A tyrosine on a target helix marks this site, with a methionine, a leucine and two isoleucines nearby and lysines around the edge. The target is a peptidase C39-like domain-containing protein from the DPANN group, possibly just one domain of it, and the binder is a nanobody. All structures and binding outcomes here were computed, not measured.

Target sequence: MLQLNEIKKIAYSARKKFETDKIPINKLKKLYLAYNKMPNIKKFLLQAKKLFPKLNCGLATVYLKYMLGSGKIVNGKYKNNNHTFLLLANKQNKLIIDITADQYEGPKVYVGRIKKPWSLL

Starting nanobody: QVQLQESGGGLEQPGGSLRLSCATSGVNLVVRAMGWYRQAPGKQRELVATFDNVGEIKYADFVEGRFTISRDNAKNTVYLQMNGLRPEDTAVYYCHANILDLETSEPDDYWGQGTQVTVSS

Folding the sequences together gives this model.
Amino acid sequence: MLQLNEIKKIAYSARKKFETDKIPINKLKKLYLAYNKMPNIKKFLLQAKKLFPKLNCGLATVYLKYMLGSGKIVNGKYKNNNHTFLLLANKQNKLIIDITADQYEGPKVYVGRIKKPWSLL
Amino acid sequence: QVQLQESGGGLEQPGGSLRLSCATSGVNLVVRAMGWYRQAPGKQRELVATFDNVGEIKYADFVEGRFTISRDNAKNTVYLQMNGLRPEDTAVYYCHANILDLETSEPDDYWGQGTQVTVSS
């Protein structure tokens, strides 16, 4: 079972790989296209790399789900902005994981219960 | 390098008990799921019990409450307590772990070498 500290390790690792451009572009392409159809995926990925963390909430959330092996992608909100993040739930706990809220002056990495300014819609 | 070390198999009489253990070792790793499978001669490998990547325990139907999976997170060790043993439980029992390597961000499945459990008829 993944413990909170292990989930945080994964979240920090994923954030660092986005910041340092260490994720192979073909892996990002495969993961994102399984989540969302995109006619010009290569152009999108190039723009997303240039503008990180902007444009990256969906891409980062798909990558988090891949690393964790579970979770639900939530198209919710952060501070009245449409924002995508991961919901990880079991019988006893619901956690959200967000590695791109800093595009809206939030934390670079958040792992915790759902609370304002996050909302599920 | 990931290593899985099983122990605790052996010969037992019907109605008897055995306790299997499996420890993981390695650095910069997150264990996402861990448990046991078994394989009897001429049969396919089948799930016995596992902790999954959302922290839920799953048992195969044939366990019928006789086996209990538990863990010691401090030692990265998972146990299978096997009570009420039957001749049909005779098999090689394999530790399985799904482990994320934080350096490569690649999850993979790892298997122990197996431990023989024999229940006399």
């Amino acid at each position: 079972m993944l413990q909170l500290n292990e989930i945080k390790k994964i979240a920090y690792s994923a954030r660092k790989k986005f910041e340092t451009d260490k994720i192979p572009i073909n892996k990002l392409k495969k993961l994102y296209l399984a989540y969302n159809k995109m006619p010009n995926i290569k152009k999108f990925l190039l723009q997303a790399k240039k503008l990180f963390p902007k444009l990256n909430c969906g891409l980062a959330t798909v990558y988090l789900k891949y690393m964790l092996g579970s979770g639900k992608i939530v198209n919710g909100k952060y501070k009245n902005n449409n924002h995508t993040f991961l919901l990880l739930a079991n019988k006893q706990n619901k956690l959200i994981i967000d590695i791109t809220a800093d595009q809206y002056e939030g934390p670079k990495v958040y792992v915790g219960r759902i609370k304002k300014p996050w909302s599920l819609l | 390098q990931v290593q899985l070390q099983e122990s605790g198999g052996g010969l037992e009489q019907p109605g008897g008990s055995l306790r299997l253990s499996c420890a993981t070792s390695g650095v910069n790793l997150v264990v996402r799921a861990m448990g046991w499978y078994r394989q009897a001669p001429g049969k396919q490998r089948e799930l016995v019990a596992t902790f999954d990547n959302v922290g839920e325990i799953k048992y195969a139907d044939f366990v019928e409450g006789r086996f209990t999976i538990s863990r010691d997170n401090a030692k990265n060790t998972v146990y299978l307590q096997m009570n009420g043993l039957r001749p049909e439980d005779t098999a090689v029992y394999y530790c399985h772990a799904n482990i994320l390597d934080l350096e490569t961000s690649e999850p993979d499945d790892y298997w122990g070498q197996g431990t023989q459990v024999t229940v006399s008829s």

Numbering runs sequentially along each chain, without an antibody scheme. Every mutation was in the nanobody, and each mutant was built on and compared with the best design so far.

Leu102Arg was predicted to be strongly deleterious. This CDR3 leucine had rested against the target's Ile10, and the mutant gave no reliable pose. A charged side chain probably suited that nonpolar surface poorly.

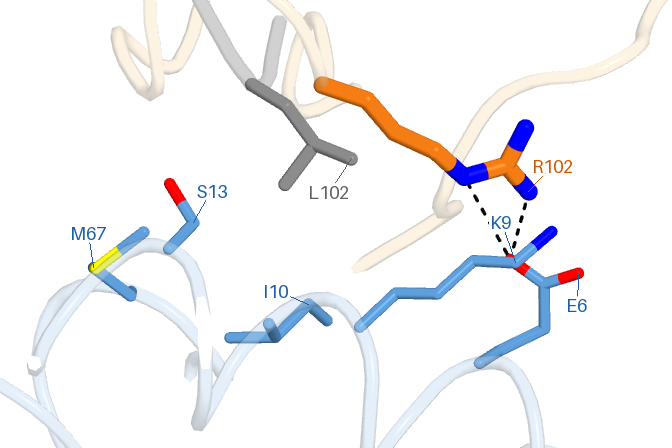
Leu102Arg near the target's Lys9, Ile10 and Ser13, with the old side chain gray, the new one orange and target residues blue. Dashes in these pictures mark polar contacts in a single prediction; the discussion ignores those that don't recur across predictions.

Arg32Glu+Gly55Asn+Leu100Ile+Pro107Ser ranked far worse and could not be placed with confidence. Arg32 in CDR1 had hydrogen-bonded to the target backbone at Tyr66 and Met67, while CDR3's Leu100 had covered the target's Ile10 and Met67. Glutamate cannot donate such bonds, although no mutation was isolated here.

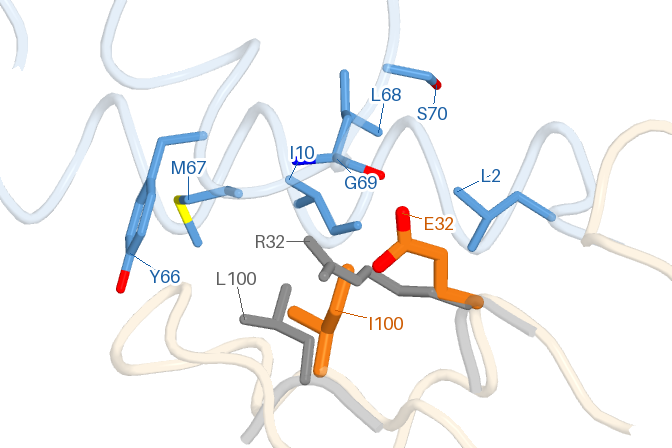
Arg32Glu and Leu100Ile overlaid on the earlier pose, near the target's Ile10, Tyr66 and Met67.

Arg32Trp alone was expected to hurt badly, again leaving the pose uncertain. Arginine had combined its backbone bonds with packing against the target's Leu68. A rigid indole presumably could not match its reach and hydrogen-bond donors.

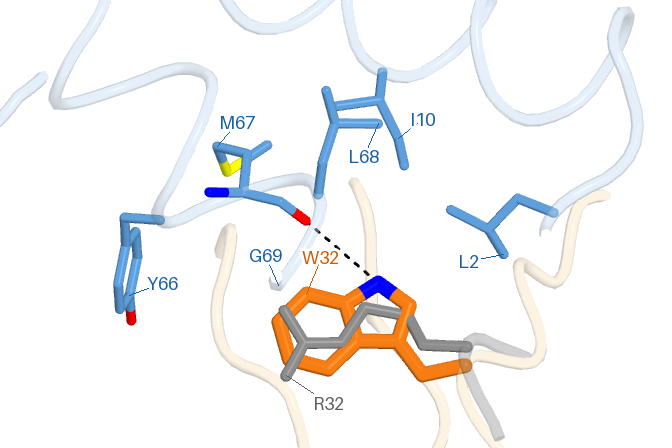
Arg32Trp beside the target's Tyr66, Met67 and Leu68.

For Arg32Met+Gly55Ser+Leu100Val, the predicted effect was strongly negative. No dependable pose emerged. Methionine is long and flexible but lacks arginine's donors, and valine shortened the side chain facing the target's Ile10 and Met67; either could have contributed.

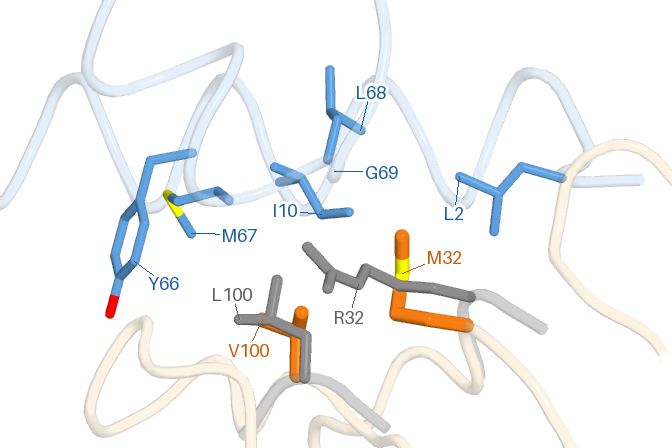
Arg32Met and Leu100Val near the target's Ile10, Met67 and Leu68.

Asn53Leu+Glu56Asn+Glu103Asp was predicted to improve binding greatly and became the best design so far. In CDR2, Asn53 had bonded to the target's Gly69 backbone; Leu53 instead lay against the target's Gln3 and Ile7 and paired backbones with Gln3. Position 56 lost its hold on the target's Lys91, while Asp103 kept a backbone bond to the target's Lys17. The nanobody's Val54 gained contact with the target's Leu2 and Leu88. Better nonpolar packing by CDR2 was a plausible cause, though the mutations were not separated.

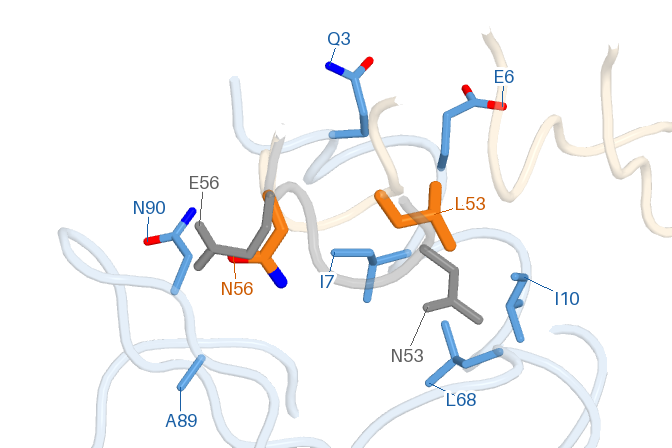
Asn53Leu and Glu56Asn near the target's Gln3, Ile7 and Asn90, with the old binder overlaid on the new pose.

Arg32Asn+Asn56Met+Pro107Gln ranked much worse. Asn32 still bonded to the target backbone, but at Met67 and Leu68, no longer at Tyr66. Met56 found no lasting partner, and Gln107 leaned on the target's Tyr66. Losing arginine's length and charge may have mattered most.

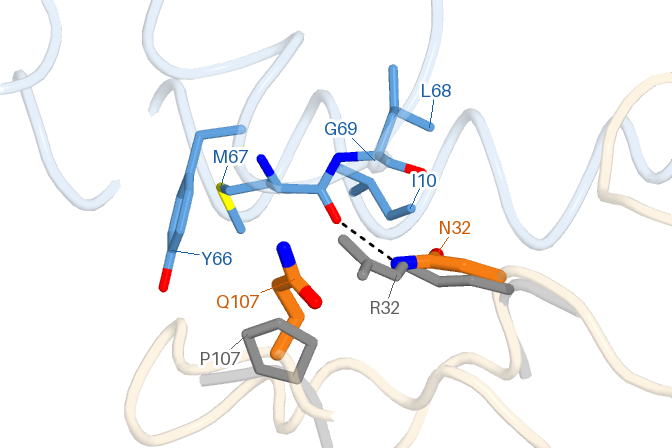
Arg32Asn and Pro107Gln beside the target's Tyr66, Met67 and Leu68.

Val54Leu was predicted to be beneficial and was carried forward. Valine had touched the target's Leu2 and Leu88. Leucine gave up Leu2 but spread across Leu88, Ala89 and Asn90, keeping a backbone bond to Asn90 and adding another to Asn93. Its extra length apparently fitted this strand and loop better.

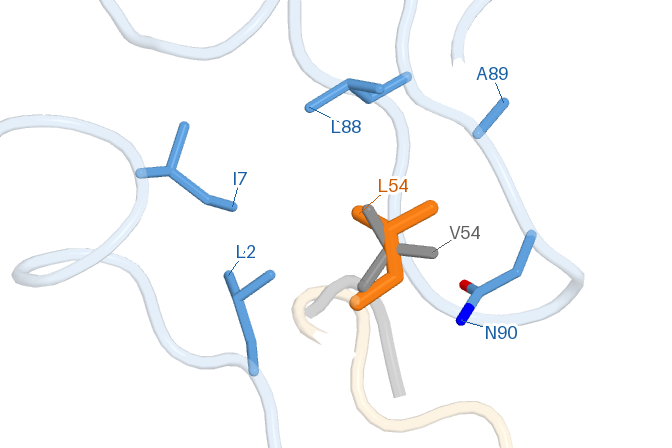
Val54Leu near the target's Leu88, Ala89 and Asn90.

Leu54Arg was predicted to impair binding severely. Arginine only grazed the target's Ser70 and Asn90, and the neighboring Leu53 lost its grip on the target's Gln3. A new salt bridge from framework Arg71 to the target's Glu6 did not compensate, suggesting that position 54 needed nonpolar packing.

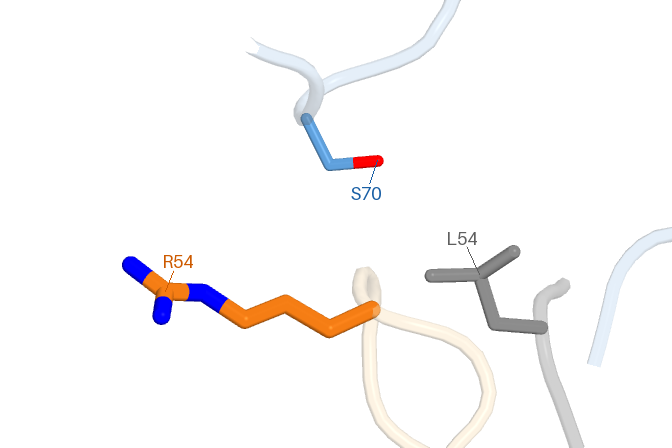
Leu54Arg near the target's Ser70, with the old binder overlaid on the new pose.

Leu29Thr+Ile99Val+Ser105Gly+Asp109Asn ranked better and became the best design so far. Positions 29, 99 and 109 had little or no target contact, and Gly105 gave up serine's hydrogen bonds to the target's Tyr63 and Tyr66. Meanwhile, the nanobody's Leu102 gained packing and a backbone bond at the target's Ser13, and its Glu106 settled against Tyr66. Glycine may have let CDR3 relax, but no single mutation could be credited.

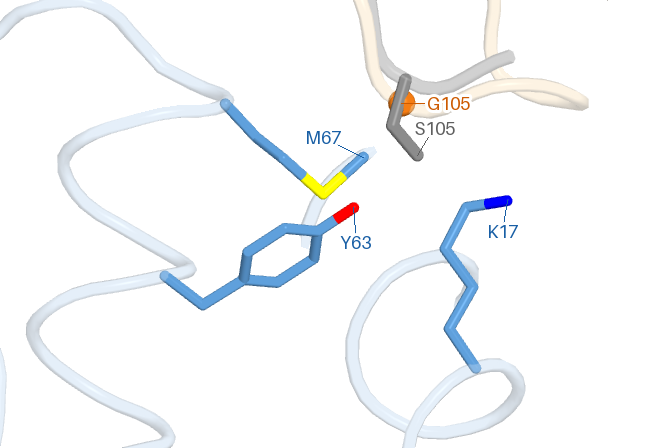
Ser105Gly near the target's Lys17, Tyr63 and Met67.

Val30Tyr+Leu102Phe+Asp103Lys+Gly105Ser was expected to hurt considerably. Tyr30 lost valine's contact with the target's Glu6, and Phe102 lost leucine's packing on the target's Ile10 and Ser13. Lys103 kept the backbone bond, and Ser105 regained its earlier contacts. The aromatic rings may have been too bulky for this helix face.

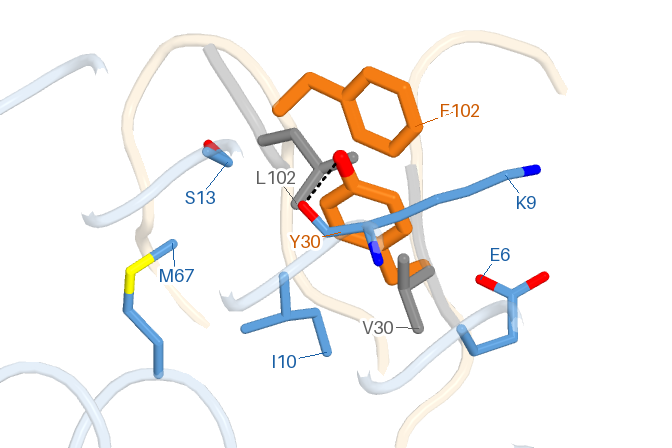
Val30Tyr and Leu102Phe near the target's Glu6, Ile10 and Ser13.

Pro107Ala was predicted to be neutral and was not kept. Alanine lost proline's contact with the target's Tyr66, while CDR2 picked up contacts around the target's Asn90. The proline contact therefore seemed dispensable.

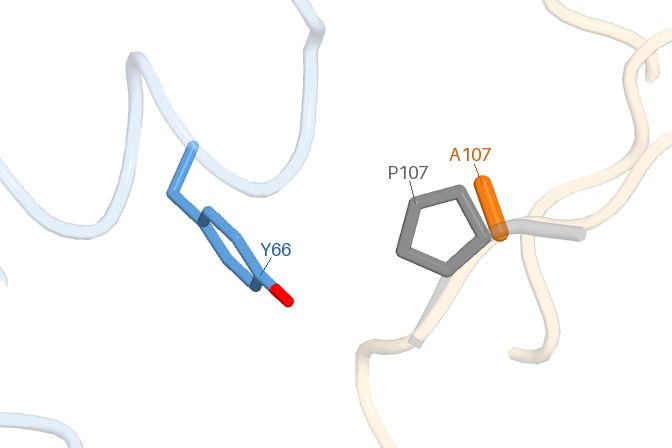
Pro107Ala beside the target's Tyr66.

The predicted effect of Leu53Gly+Gly55Leu+Asn56Arg was sharply negative. Gly53 lost both the packing and the backbone pairing with the target's Gln3. Leu55 reached the target's Met1, and Arg56 held no stable contact. Moving the leucine along the loop apparently did not replace its role at 53.

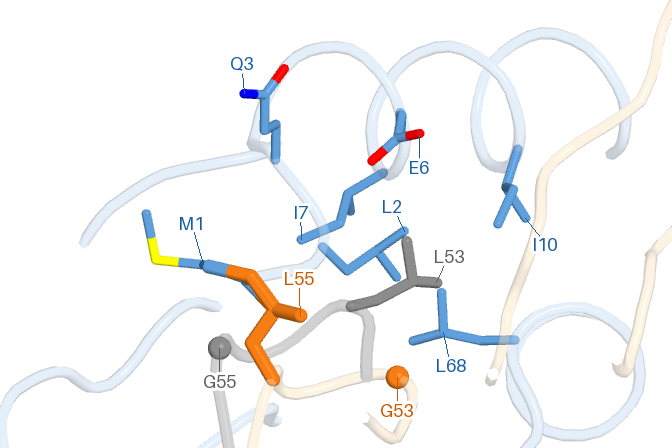
Leu53Gly and Gly55Leu near the target's Met1, Gln3 and Ile7.

Leu53His+Leu100Val+Gly105Tyr+Glu106Gly ranked far worse. His53 left the target's Gln3 for Gly69 and Ser70, Val100 no longer reached the target's Met67, and Gly106 lost glutamate's salt bridge to the target's Lys27. Tyr105 added packing on the target's Pro24 and Lys27, but the combined losses likely outweighed it.

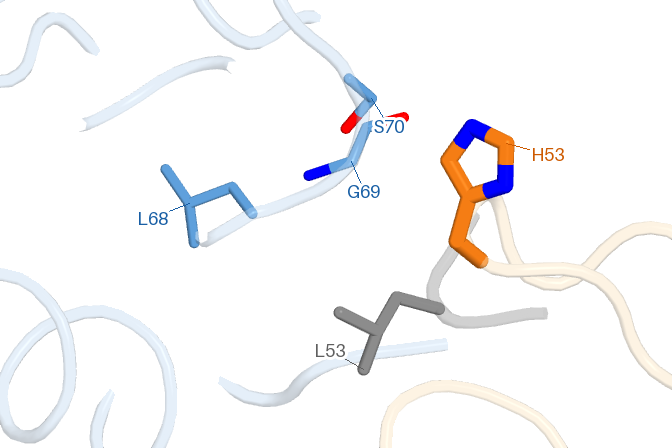
Leu53His near the target's Gly69 and Ser70, with the old binder overlaid on the new pose.

Leu53Tyr+Leu100Asn+Glu106Pro was predicted to be highly deleterious. The pose shifted: Tyr53 only brushed the target's N-terminus, Asn100 traded nonpolar packing for a bond to the target's Met67 backbone, and Pro106 could not bridge to the target's Lys27. Even the unchanged Arg32 lost its original backbone bonds, so the blame could not be localized.

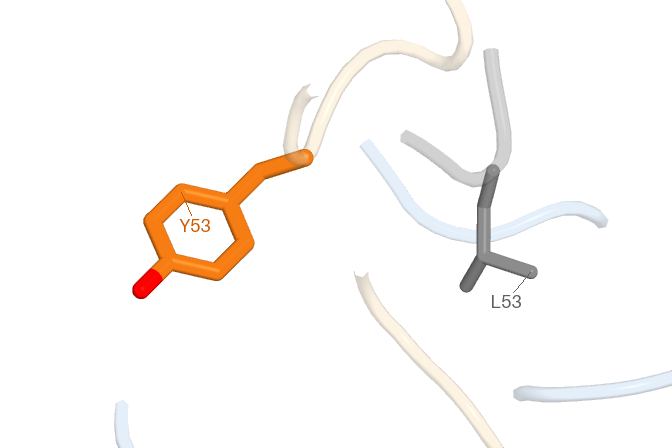
Leu53Tyr, with the old binder overlaid on the new pose.

Val31Thr+Leu54Phe+Asn109Asp ranked worse. Positions 31 and 109 made no lasting contact before or after. Phe54 kept the target's Leu88 and Asn90 and also reached its Ile7 and Ser70, so the contacts did not explain the decline.

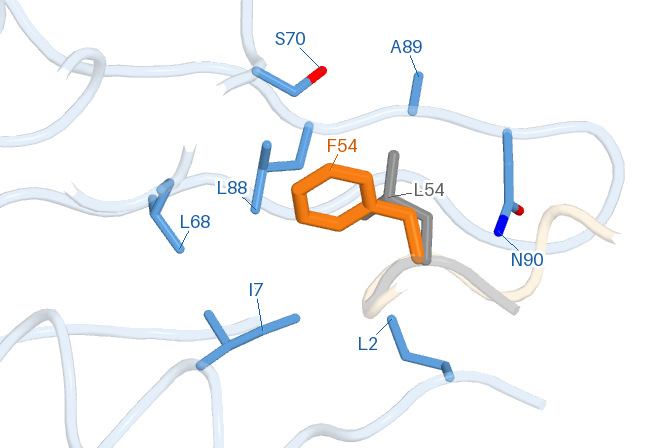
Leu54Phe among the target's Ile7, Ser70, Leu88 and Asn90.

Arg32Trp+Leu54Val+Gly105Val was predicted to impair binding greatly. The nanobody adopted a different pose, with Trp32 at the target's Asn93 and Arg113, Val54 at the target's Leu4, and Val105 making no steady contact. This fitted the idea that Arg32 helped set the orientation.

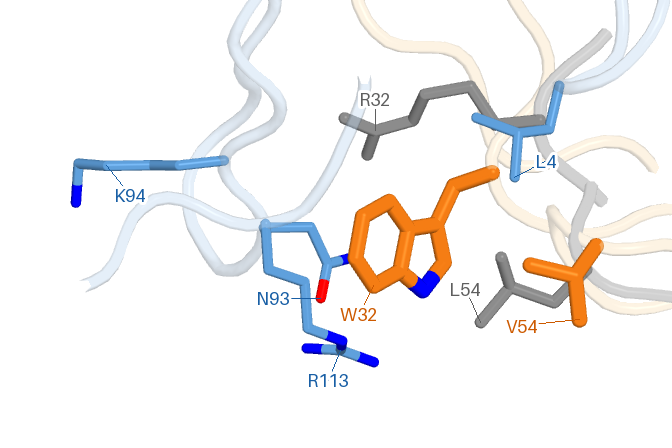
Arg32Trp and Leu54Val near the target's Leu4, Asn93 and Arg113, with the old binder overlaid on the new pose.

Val30Met was expected to hurt. Methionine touched the same target residues as valine, Glu6, Lys9 and Ile10, but the nanobody's Leu102 lost its packing on the target's Ser13. The longer side chain may have disturbed the shared fit along that helix.

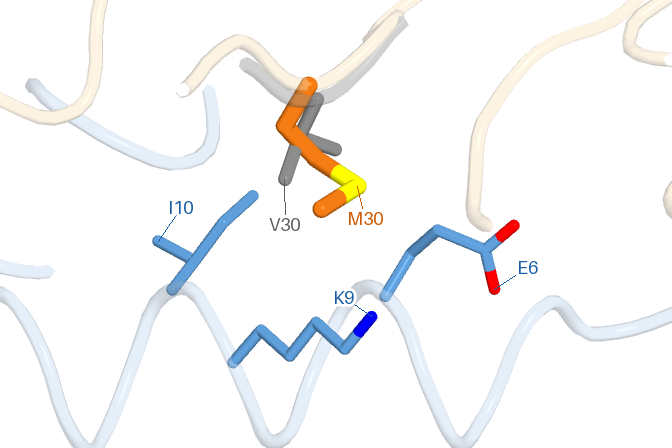
Val30Met against the target's Glu6, Lys9 and Ile10.

Leu100Phe was predicted to be deleterious. The ring kept the target's Met67 but exchanged Ile10 for Tyr66. The nanobody's Leu102 also lost Ile10, and CDR3 lost backbone bonds to the target's Ser13 and Lys17, suggesting that the added bulk displaced the loop.

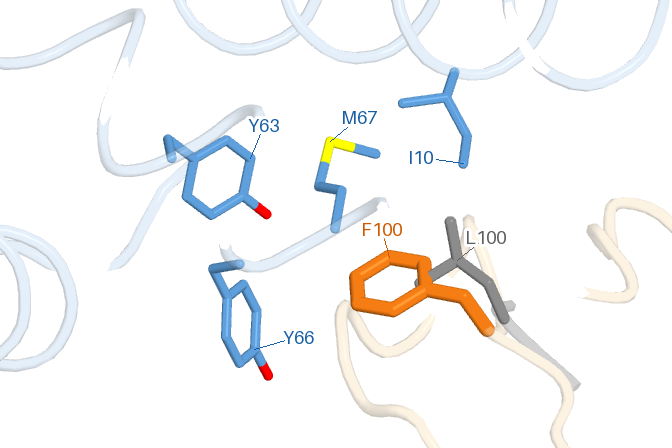
Leu100Phe among the target's Ile10, Tyr66 and Met67.

The overall best design carried Leu29Thr+Asn53Leu+Val54Leu+Glu56Asn+Ile99Val+Glu103Asp+Ser105Gly+Asp109Asn. It ranked far better than the start, with a confidently predicted interface.

Final nanobody: QVQLQESGGGLEQPGGSLRLSCATSGVNTVVRAMGWYRQAPGKQRELVATFDLLGNIKYADFVEGRFTISRDNAKNTVYLQMNGLRPEDTAVYYCHANVLDLDTGEPDNYWGQGTQVTVSS

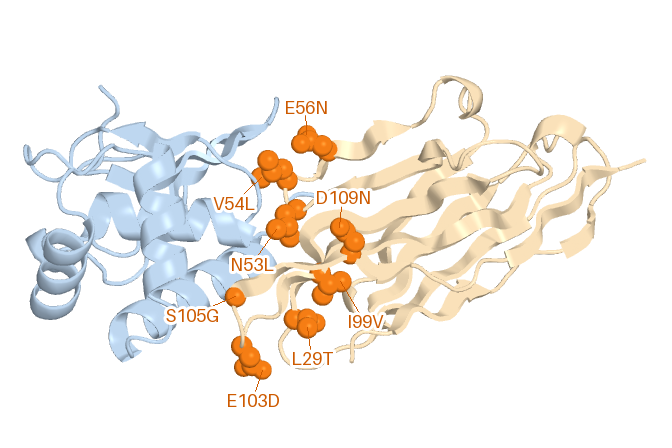
The final complex, with the target pale blue, the binder pale orange and side chains differing from the start as orange spheres.

Against this target, the predictions favored aliphatic side chains of moderate size around its Ile10: valine at nanobody position 30 and leucines at 100 and 102. They favored arginine at 32, bonding to the target backbone at Tyr66 and Met67, and leucines at 53 and 54, against the target's Gln3 and Leu88. Glu106 paired with the target's Lys27 and Tyr66, although it was never mutated alone. Pro107 tolerated alanine. The predictions argued against replacing Arg32, putting arginine at 54 or 102, and enlarging the side chains around the target's Ile10.